Biochemist: An arginine stands out on one strand of this target, a bacterial hydrogenase expression/formation protein, in a site otherwise rich in hydrophobic side chains. A minibinder is designed to lie against it.

The target sequence is AALAAAAHAAAAPELPASDTHPSGVMNAPAILTEVRDQVARWRAGAAPHVINLTLLPLSSEDGAFIDAVLGGGPVSVLSRGYGNCRIASTGVVHCWRIAYFNSQDTLILNTIEITDLPEIVQAAPEDIDDSHERLAQLIDWVEEA

The starting binder is MPSVRLSFYELEVTFTDEDGEEHTFEPYVPANSTSPEVQEAAINLFRAAAAYANGEADDEALARAMREFLEALRRN

The two are predicted to dock like this:
């Protein structure tokens, strides 16, 4: 049952999205409008896009609304280490939610990424390129301190 | 933004199959699993999970990446 509800979600708060994004306008409807626009651009060949929510004054209600509209996708990854990182696919293909908490349980990264593979998973090049060179760099880091 | 590296001693991948059932892959990851081989296998697992979520890979490809990650853990 394709849903008239899905069509209604697209029609409900028909916000004038692109014209309402001068720098500094940040709330849940504007964020979701940017997601819709950037997903369309990604599918048309644009580069990956990141919407950084970390610095925005988002209420818990804004967060819940965003999550409810995007929905859950089929994959979720939790990585625990020096901090905890959750990477979750959403109901919008190529749209990902990333949250990272440092060791003091402080949220230091909160993003929506439009991409085929989130940036945090793509690790810095030096971590992948050469195990030998990475080991040498690690030794240098220890001595540098 | 790639200043945040995946540094982990615990990894959990949850995925939903074609029938809508959830499964969790939660291998035991020893402390100090910093081996380049384990890191590469984890990256490949994340790529397989992403491809699965994007509809570009089937569950066999994801399962293969999971097995390869376990093999990398066993060797390191």
């Amino acid at each position: 049952a394709a849903l008239a509800a899905a069509a209604h979600a697209a029609a409900a708060p028909e916000l004038p999205a692109s014209d309402t994004h001068p720098s500094g306008v940040m709330n849940a409807p504007a964020i979701l409008t940017e997601v819709r626009d950037q997903v369309a651009r990604w599918r048309a060949g644009a580069a990956p896009h990141v919407i950084n929510l970390t610095l925005l004054p988002l209420s818990s209600e804004d967060g819940a609304f965003i999550d409810a509209v995007l929905g859950g996708g089929p994959v979720s990854v939790l990585s625990r280490g020096y901090g905890n990182c959750r990477i979750a696919s959403t109901g919008v293909v190529h749209c990902w939610r990333i949250a990272y908490f440092n060791s003091q349980d402080t949220l230091i990264l909160n993003t929506i990424e439009i991409t085929d593979l989130p940036e945090i998973v793509q690790a810095a090049p030096e971590d992948i390129d050469d195990s030998h060179e990475r080991l040498a760099q690690l030794i240098d880091w220890v001595e540098e301190a | 933004m790639p200043s945040v590296r995946l540094s982990f001693y615990e990894l959990e991948v949850t995925f939903t199959d074609e029938d809508g059932e959830e499964h969790t892959f939660e291998p035991y990851v020893p402390a100090n699993s910093t081996s380049p081989e384990v890191q590469e296998a984890a990256i490949n697992l994340f790529r397989a999970a992403a491809a699965y979520a994007n509809g570009e890979a089937d569950d066999e490809a994801l399962a293969r990446a999971m097995r390869e990650f376990l093999e990398a853990l066993r060797r390191n």

How do they meet?

Structural biologist: The binder's first strand pairs with the target's Pro74 to Arg80 stretch, and its first helix covers the target's Val75, Val77, Trp96 and Val121. Every structure and effect here comes from computational prediction, not measurement. Each mutant is built on the best design so far, the reference, and compared with it.

Biochemist: Would threonine 16 to isoleucine, with proline 27 to valine, be worth keeping?

Structural biologist: No, predicted binding falls sharply, and the binder cannot be placed reliably. Thr16 touches the target's Pro74 and hydrogen-bonds to it through the backbone, while Pro27 sits in a loop without steady target contact. Losing the hydroxyl or the proline's rigidity could matter, but the pair cannot be separated.

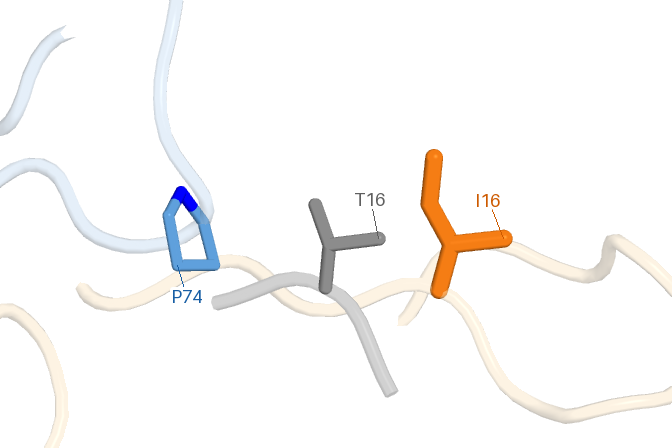
Threonine 16 to isoleucine by the target's Pro74, laid onto the earlier pose, with the old side chain gray, the new orange and target residues blue. Here and below, any dashes link polar atoms that lie close in one sampled model; the description keeps to bonds found in a majority of the models.

Biochemist: Does tyrosine 9 to glutamine leave binding intact?

Structural biologist: No, it impairs predicted binding. On the binder's strand, Tyr9 lies against the target's Arg80 and Gly81 and shares a backbone hydrogen bond with Arg80. Glutamine keeps only the Gly81 contact, and new hydrogen bonds from the binder's Ser7 do not compensate. The flat ring may help seat the strand.

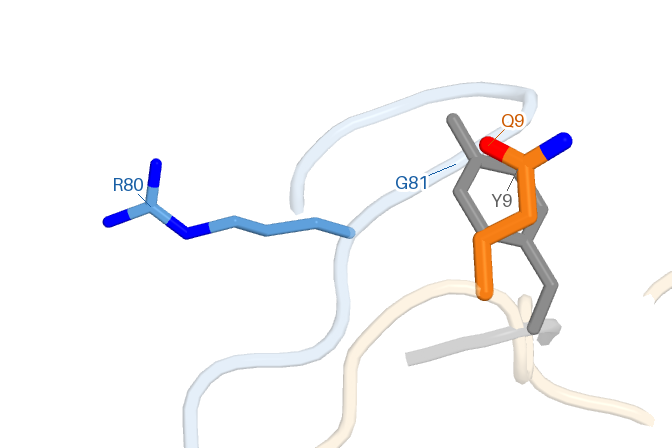
Tyrosine 9 to glutamine beside the target's Arg80 and Gly81.

Biochemist: Gain, loss or no change from phenylalanine 15 to histidine plus arginine 47 to leucine?

Structural biologist: A large predicted loss, with no dependable binding mode. Phe15, on the strand, only grazes the target's Pro74 and Val75, while the helix's Arg47 rests against the target's Leu117. A more polar ring might unsettle the binder's fold, or leucine might lack arginine's reach.

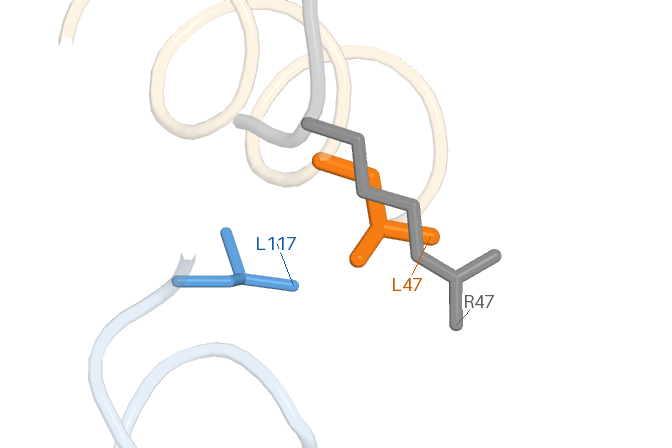
Arginine 47 to leucine near the target's Leu117.

Biochemist: Where does methionine 1 to serine, with glycine 55 to arginine, stand against the reference?

Structural biologist: Ahead in predicted binding, so this becomes the reference. Met1 touches the target's Leu109, whereas serine makes no steady contact, and neither does the old or new residue at loop position 55. The contacts do not explain the gain.

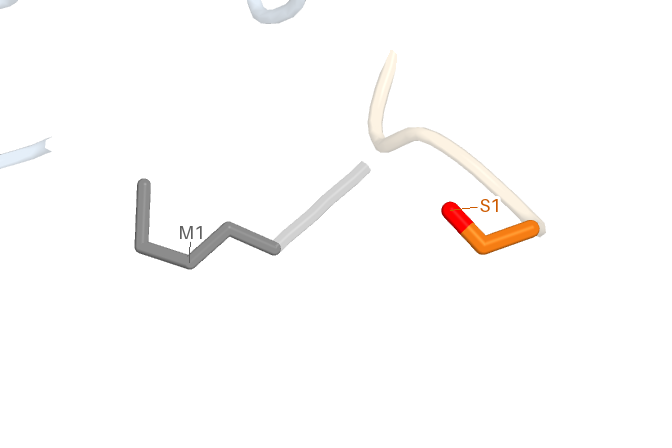
Methionine 1 to serine, with no target residue close enough to draw.

Biochemist: If glutamate 12 to aspartate and alanine 49 to glycine were adopted, would they help?

Structural biologist: No, modelled binding declines steeply. Asp12 forms a salt bridge with the target's Arg80, but Glu12's backbone hydrogen bond to the target's Leu78 disappears and the binder shifts. Position 49 brushes the target's Val75 either way. Aspartate is a poor strand former and glycine a poor helix former, so either could loosen the structure.

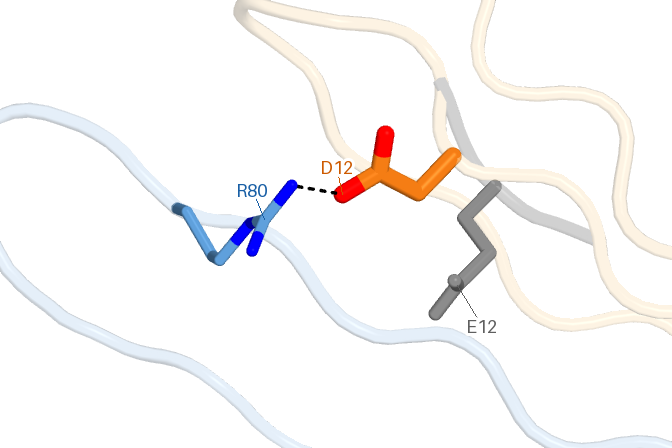
Glutamate 12 to aspartate near the target's Arg80.

Biochemist: Does binding survive alanine 42 to arginine?

Structural biologist: Yes, the prediction is essentially unchanged, and the reference stays. Ala42, on the helix, has no steady target contact, while arginine reaches the backbone of the target's Ala123 with a hydrogen bond. The binder moves, though, and its Leu11 leaves the target's Ser79, perhaps cancelling any benefit.

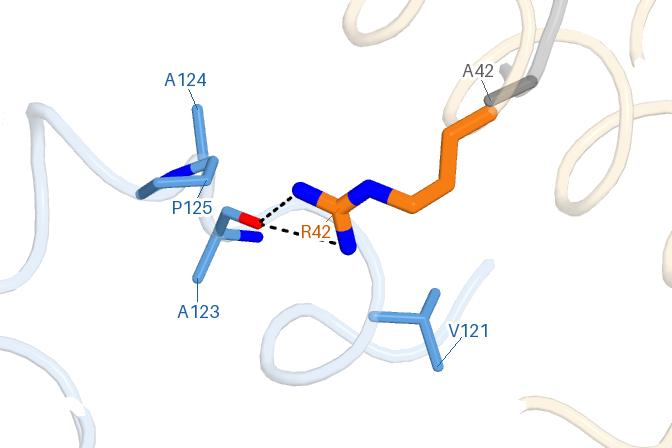
Alanine 42 to arginine near the target's Val121, Ala123, Ala124 and Pro125.

Biochemist: Gain or loss from glutamate 12 to glutamine together with alanine 50 to isoleucine?

Structural biologist: A heavy loss in computed binding. Gln12 keeps the backbone bond to the target's Leu78. Ala50 meets only the target's Trp96, whereas isoleucine also reaches Leu117, Pro118 and Val121, and the pose changes. The bulkier side chain may wedge the helix out of position, though the lost charge at 12 could also contribute.

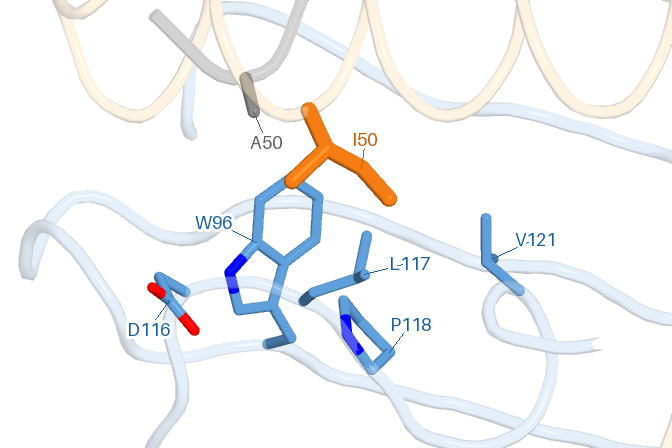
Alanine 50 to isoleucine among the target's Trp96, Leu117, Pro118 and Val121.

Biochemist: Where does the phenylalanine 46 to leucine mutant stand?

Structural biologist: Ahead of the reference in predicted binding, and it is carried forward. Both side chains extend from the helix to the target's Val77 and Val121. With the partners unchanged, I infer that the smaller, more flexible leucine fits between these valines more comfortably than a rigid ring.

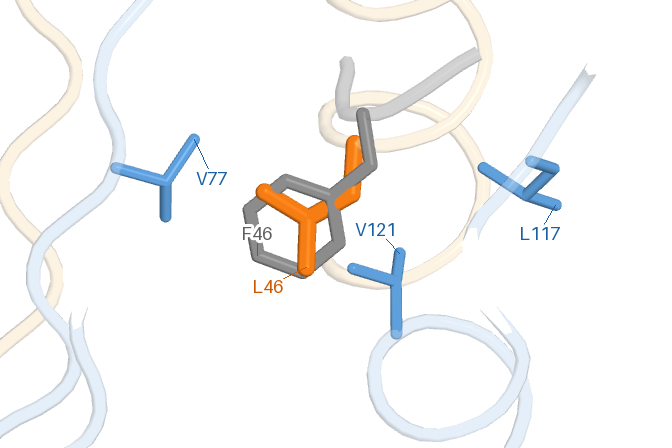
Phenylalanine 46 to leucine beside the target's Val77, Leu117 and Val121.

Biochemist: Would serine 3 to glycine and valine 4 to leucine be worth adopting?

Structural biologist: Yes, predicted binding improves, and both join the reference. Position 3 has no steady target contact before or after. Val4 has none in the outgoing reference, but the longer leucine reaches the target's Tyr100 and Leu109. The binder's Ser7 also bonds to the target's Tyr82 backbone, and its Ile43 meets the target's Val121. Neither substitution can be credited alone.

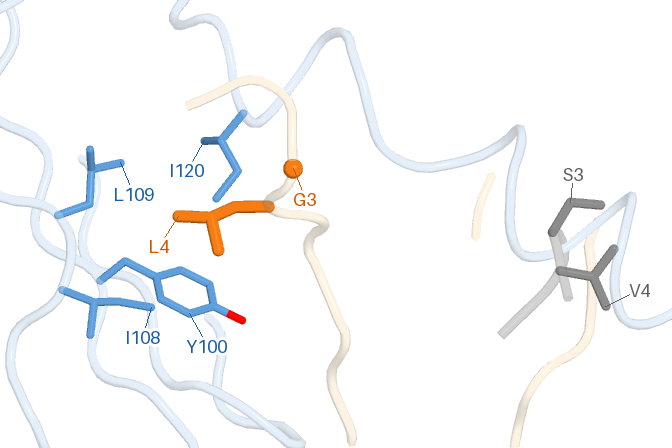
Valine 4 to leucine, with serine 3 to glycine, near the target's Tyr100, Ile108, Leu109 and Ile120.

Biochemist: Does alanine 53 to tyrosine leave binding intact?

Structural biologist: No, it severely impairs predicted binding, and the docking becomes uncertain. The methyl group of Ala53, late in the helix, nestles among the target's Pro74, Val75 and Trp96. That space is probably too small for an aromatic ring.

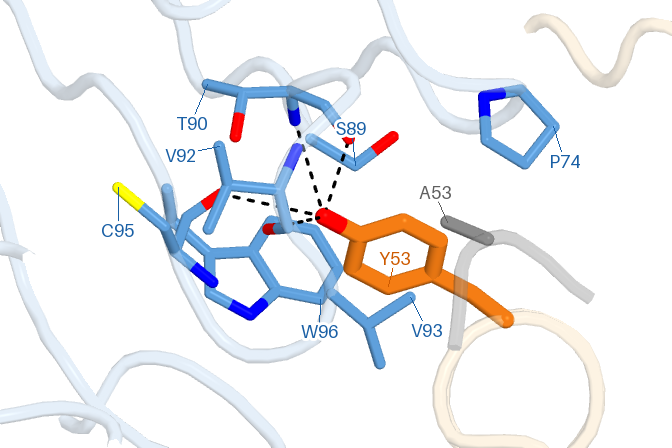
Alanine 53 to tyrosine near the target's Pro74, Ser89, Val93 and Trp96.

Biochemist: Gain, loss or no change from glutamate 10 to leucine with alanine 53 to proline?

Structural biologist: A large computed loss, without a trustworthy pose. Glu10 engages the target's Arg80 through both backbone and salt bridge, and leucine cannot supply the charge. Proline lacks the amide hydrogen a helix needs and could distort the turn facing the target's Trp96. Either might be enough.

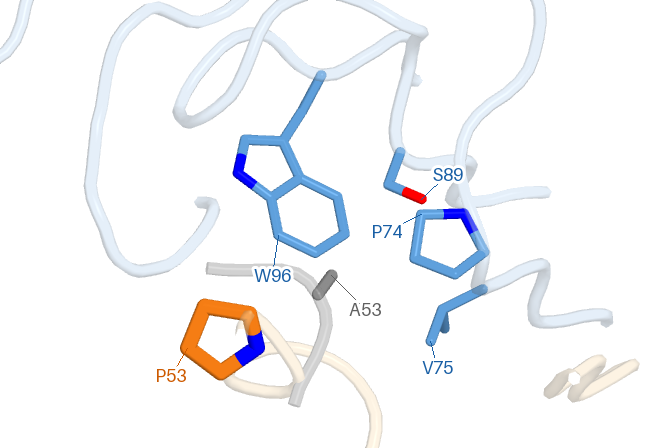
Alanine 53 to proline near the target's Pro74, Val75, Ser89 and Trp96.

Biochemist: How does phenylalanine 8 to alanine compare with the reference?

Structural biologist: Far behind in modelled binding. Phe8, just before the strand, only skims the target's Ser79 to Gly81, and alanine still skims Ser79 and Arg80. Yet the binder shifts, losing the hydrogen bonds from its Ser7 to the target's Tyr82 and its Tyr9 to the target's Arg80. The ring may hold this segment in shape for pairing.

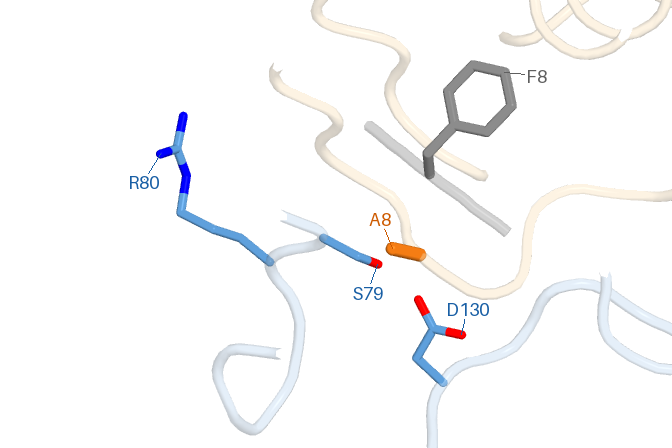
Phenylalanine 8 to alanine near the target's Ser79, Arg80 and Asp130.

Biochemist: Would tyrosine 9 to lysine be worth keeping?

Structural biologist: No, predicted binding declines. Lysine keeps none of tyrosine's contacts with the target's Arg80 and Gly81. The binder settles differently, its Leu11 finding the target's Val77 and Val121 while its Leu4 comes away. Repulsion from Arg80 is possible, but neutral glutamine also falls short, so the missing ring is the simpler explanation.

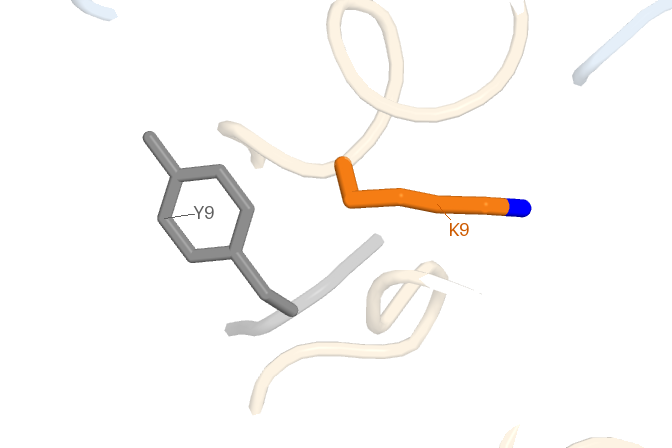
Tyrosine 9 to lysine, with no target residue near enough to show.

Biochemist: Is binding preserved with leucine 4 to tyrosine?

Structural biologist: Yes, predicted binding is about the same, and leucine stays. Tyrosine gives up the target's Tyr100 and Leu109 without finding a steady partner, and the binder repositions, bringing its Tyr52 against the target's Pro74. That suggests Leu4's contacts are dispensable.

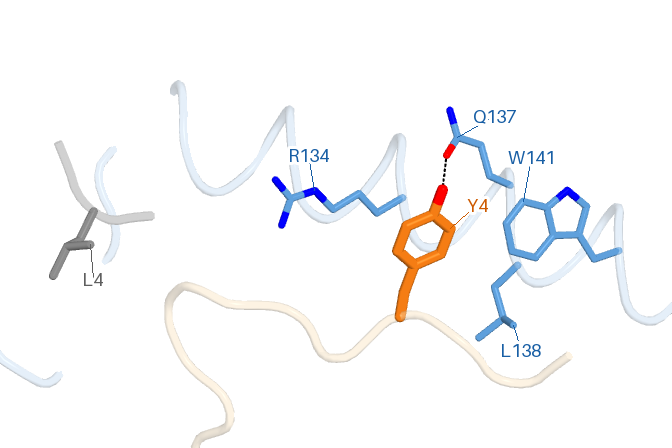
Leucine 4 to tyrosine, with the target's Arg134, Gln137, Leu138 and Trp141.

Biochemist: Gain, loss or no change from glutamine 39 to glutamate?

Structural biologist: A predicted gain, giving a new reference. Gln39, on the helix, touches the target's Ile128, while glutamate has no steady contact. Elsewhere, the binder's Arg5 gains a hydrogen bond to the target's Tyr100, and its Leu6 reaches the target's Ile87 and Val121. Attraction toward the target's nearby Arg134 is conceivable, but no salt bridge appears.

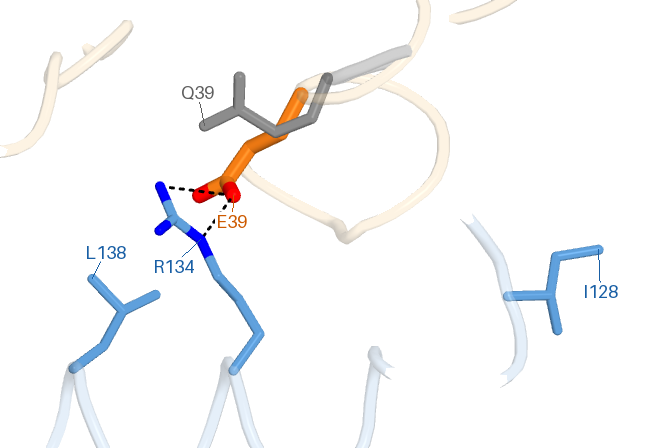
Glutamine 39 to glutamate near the target's Ile128, Arg134 and Leu138.

Biochemist: And where does glutamate 39 to asparagine stand?

Structural biologist: Far behind the reference in computed binding. Neither residue holds a steady target contact, but the binder moves, its Leu6 leaving the target's Ile87 and its Ser7 losing the backbone bond to the target's Arg80. Asparagine is uncharged and suits helices less than glutamate or glutamine, which would fit all three variants, though it remains an inference.

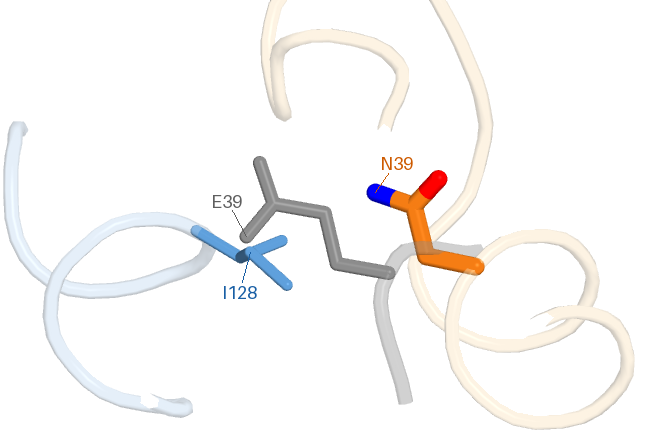
Glutamate 39 to asparagine near the target's Ile128.

Biochemist: Would adopting glutamate 10 to histidine with leucine 46 to isoleucine pay off?

Structural biologist: No, binding is expected to weaken. His10 keeps the backbone bond and contact with the target's Arg80 but loses the salt bridge. Ile46 still meets the target's Val77 and Val121, though its branching suits a helix less well. Hydrogen bonds from the binder's Arg5 and Ser7 also go. The charge is a natural suspect, but it is not tested alone.

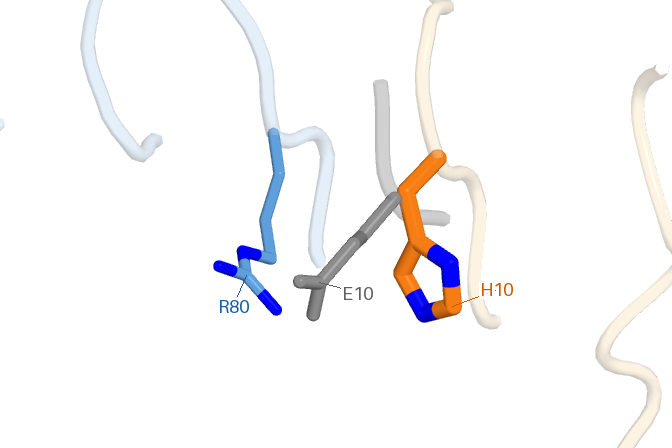
Glutamate 10 to histidine beside the target's Arg80.

Biochemist: Does tyrosine 52 to glutamine leave binding intact?

Structural biologist: No, predicted binding suffers greatly. Tyr52 covers the target's Val75 from the helix, and glutamine makes no steady contact. Farther away, the binder's Leu6 loses the target's Ile87, and its Ser7 loses bonds to the target's Arg80 and Tyr82. The ring's broad nonpolar face may steady the whole arrangement.

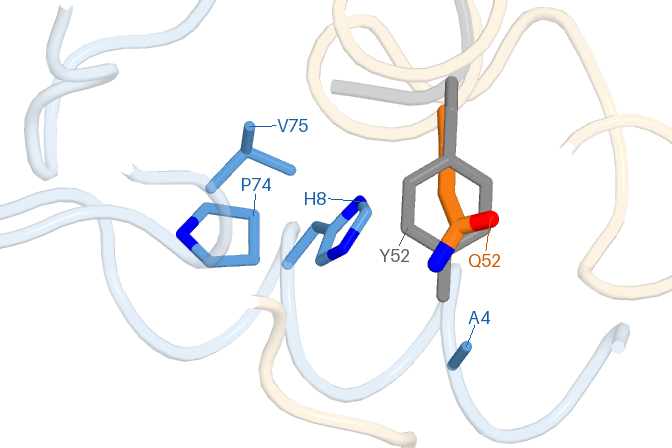
Tyrosine 52 to glutamine near the target's Pro74, Val75, Ala4 and His8.

Biochemist: Which design comes out best overall?

Structural biologist: The reference that introduces Glu39, also carrying Ser1, Gly3, Leu4, Leu46 and Arg55. Its interface is confidently modelled, and its predicted binding is far better than the start's.

Its sequence is SPGLRLSFYELEVTFTDEDGEEHTFEPYVPANSTSPEVEEAAINLLRAAAAYANREADDEALARAMREFLEALRRN

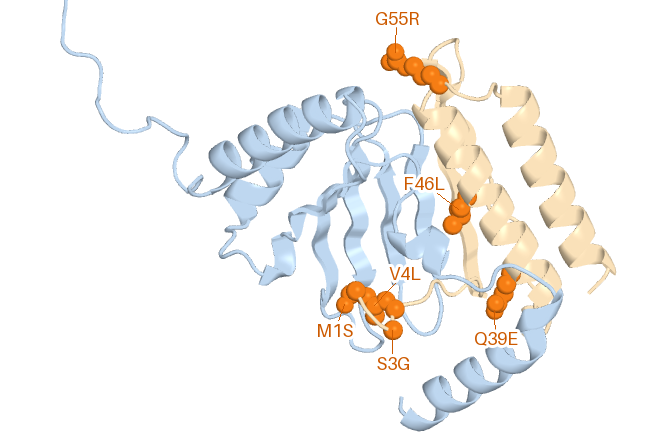
The final complex, with the target pale blue, the binder pale orange and side chains that differ from the start as orange spheres.

Biochemist: So what does this target want from a binder?

Structural biologist: The predictions favor a strand whose backbone pairs with the target's Pro74, Ser76, Leu78 and Arg80, with aromatic rings at binder positions 8 and 9. Glutamate at 10 complements the target's Arg80, although its replacements come only in double mutants. The preceding loop adds hydrogen bonds through the binder's Ser7 and hydrophobic contact through its Leu6, while position 4 is more tolerant.

On the helix, they favor leucine at 46 against the target's Val77 and Val121, tyrosine at 52 over the target's Val75, and glutamate at 39, despite its lack of steady contact. Facing the target's Trp96, they favor alanine at 53 and, less certainly, at 50. They argue against bulk at those two positions, against removing the rings at 8, 9 or 52, and probably against poor helix formers, even where a substitution offers extra contacts.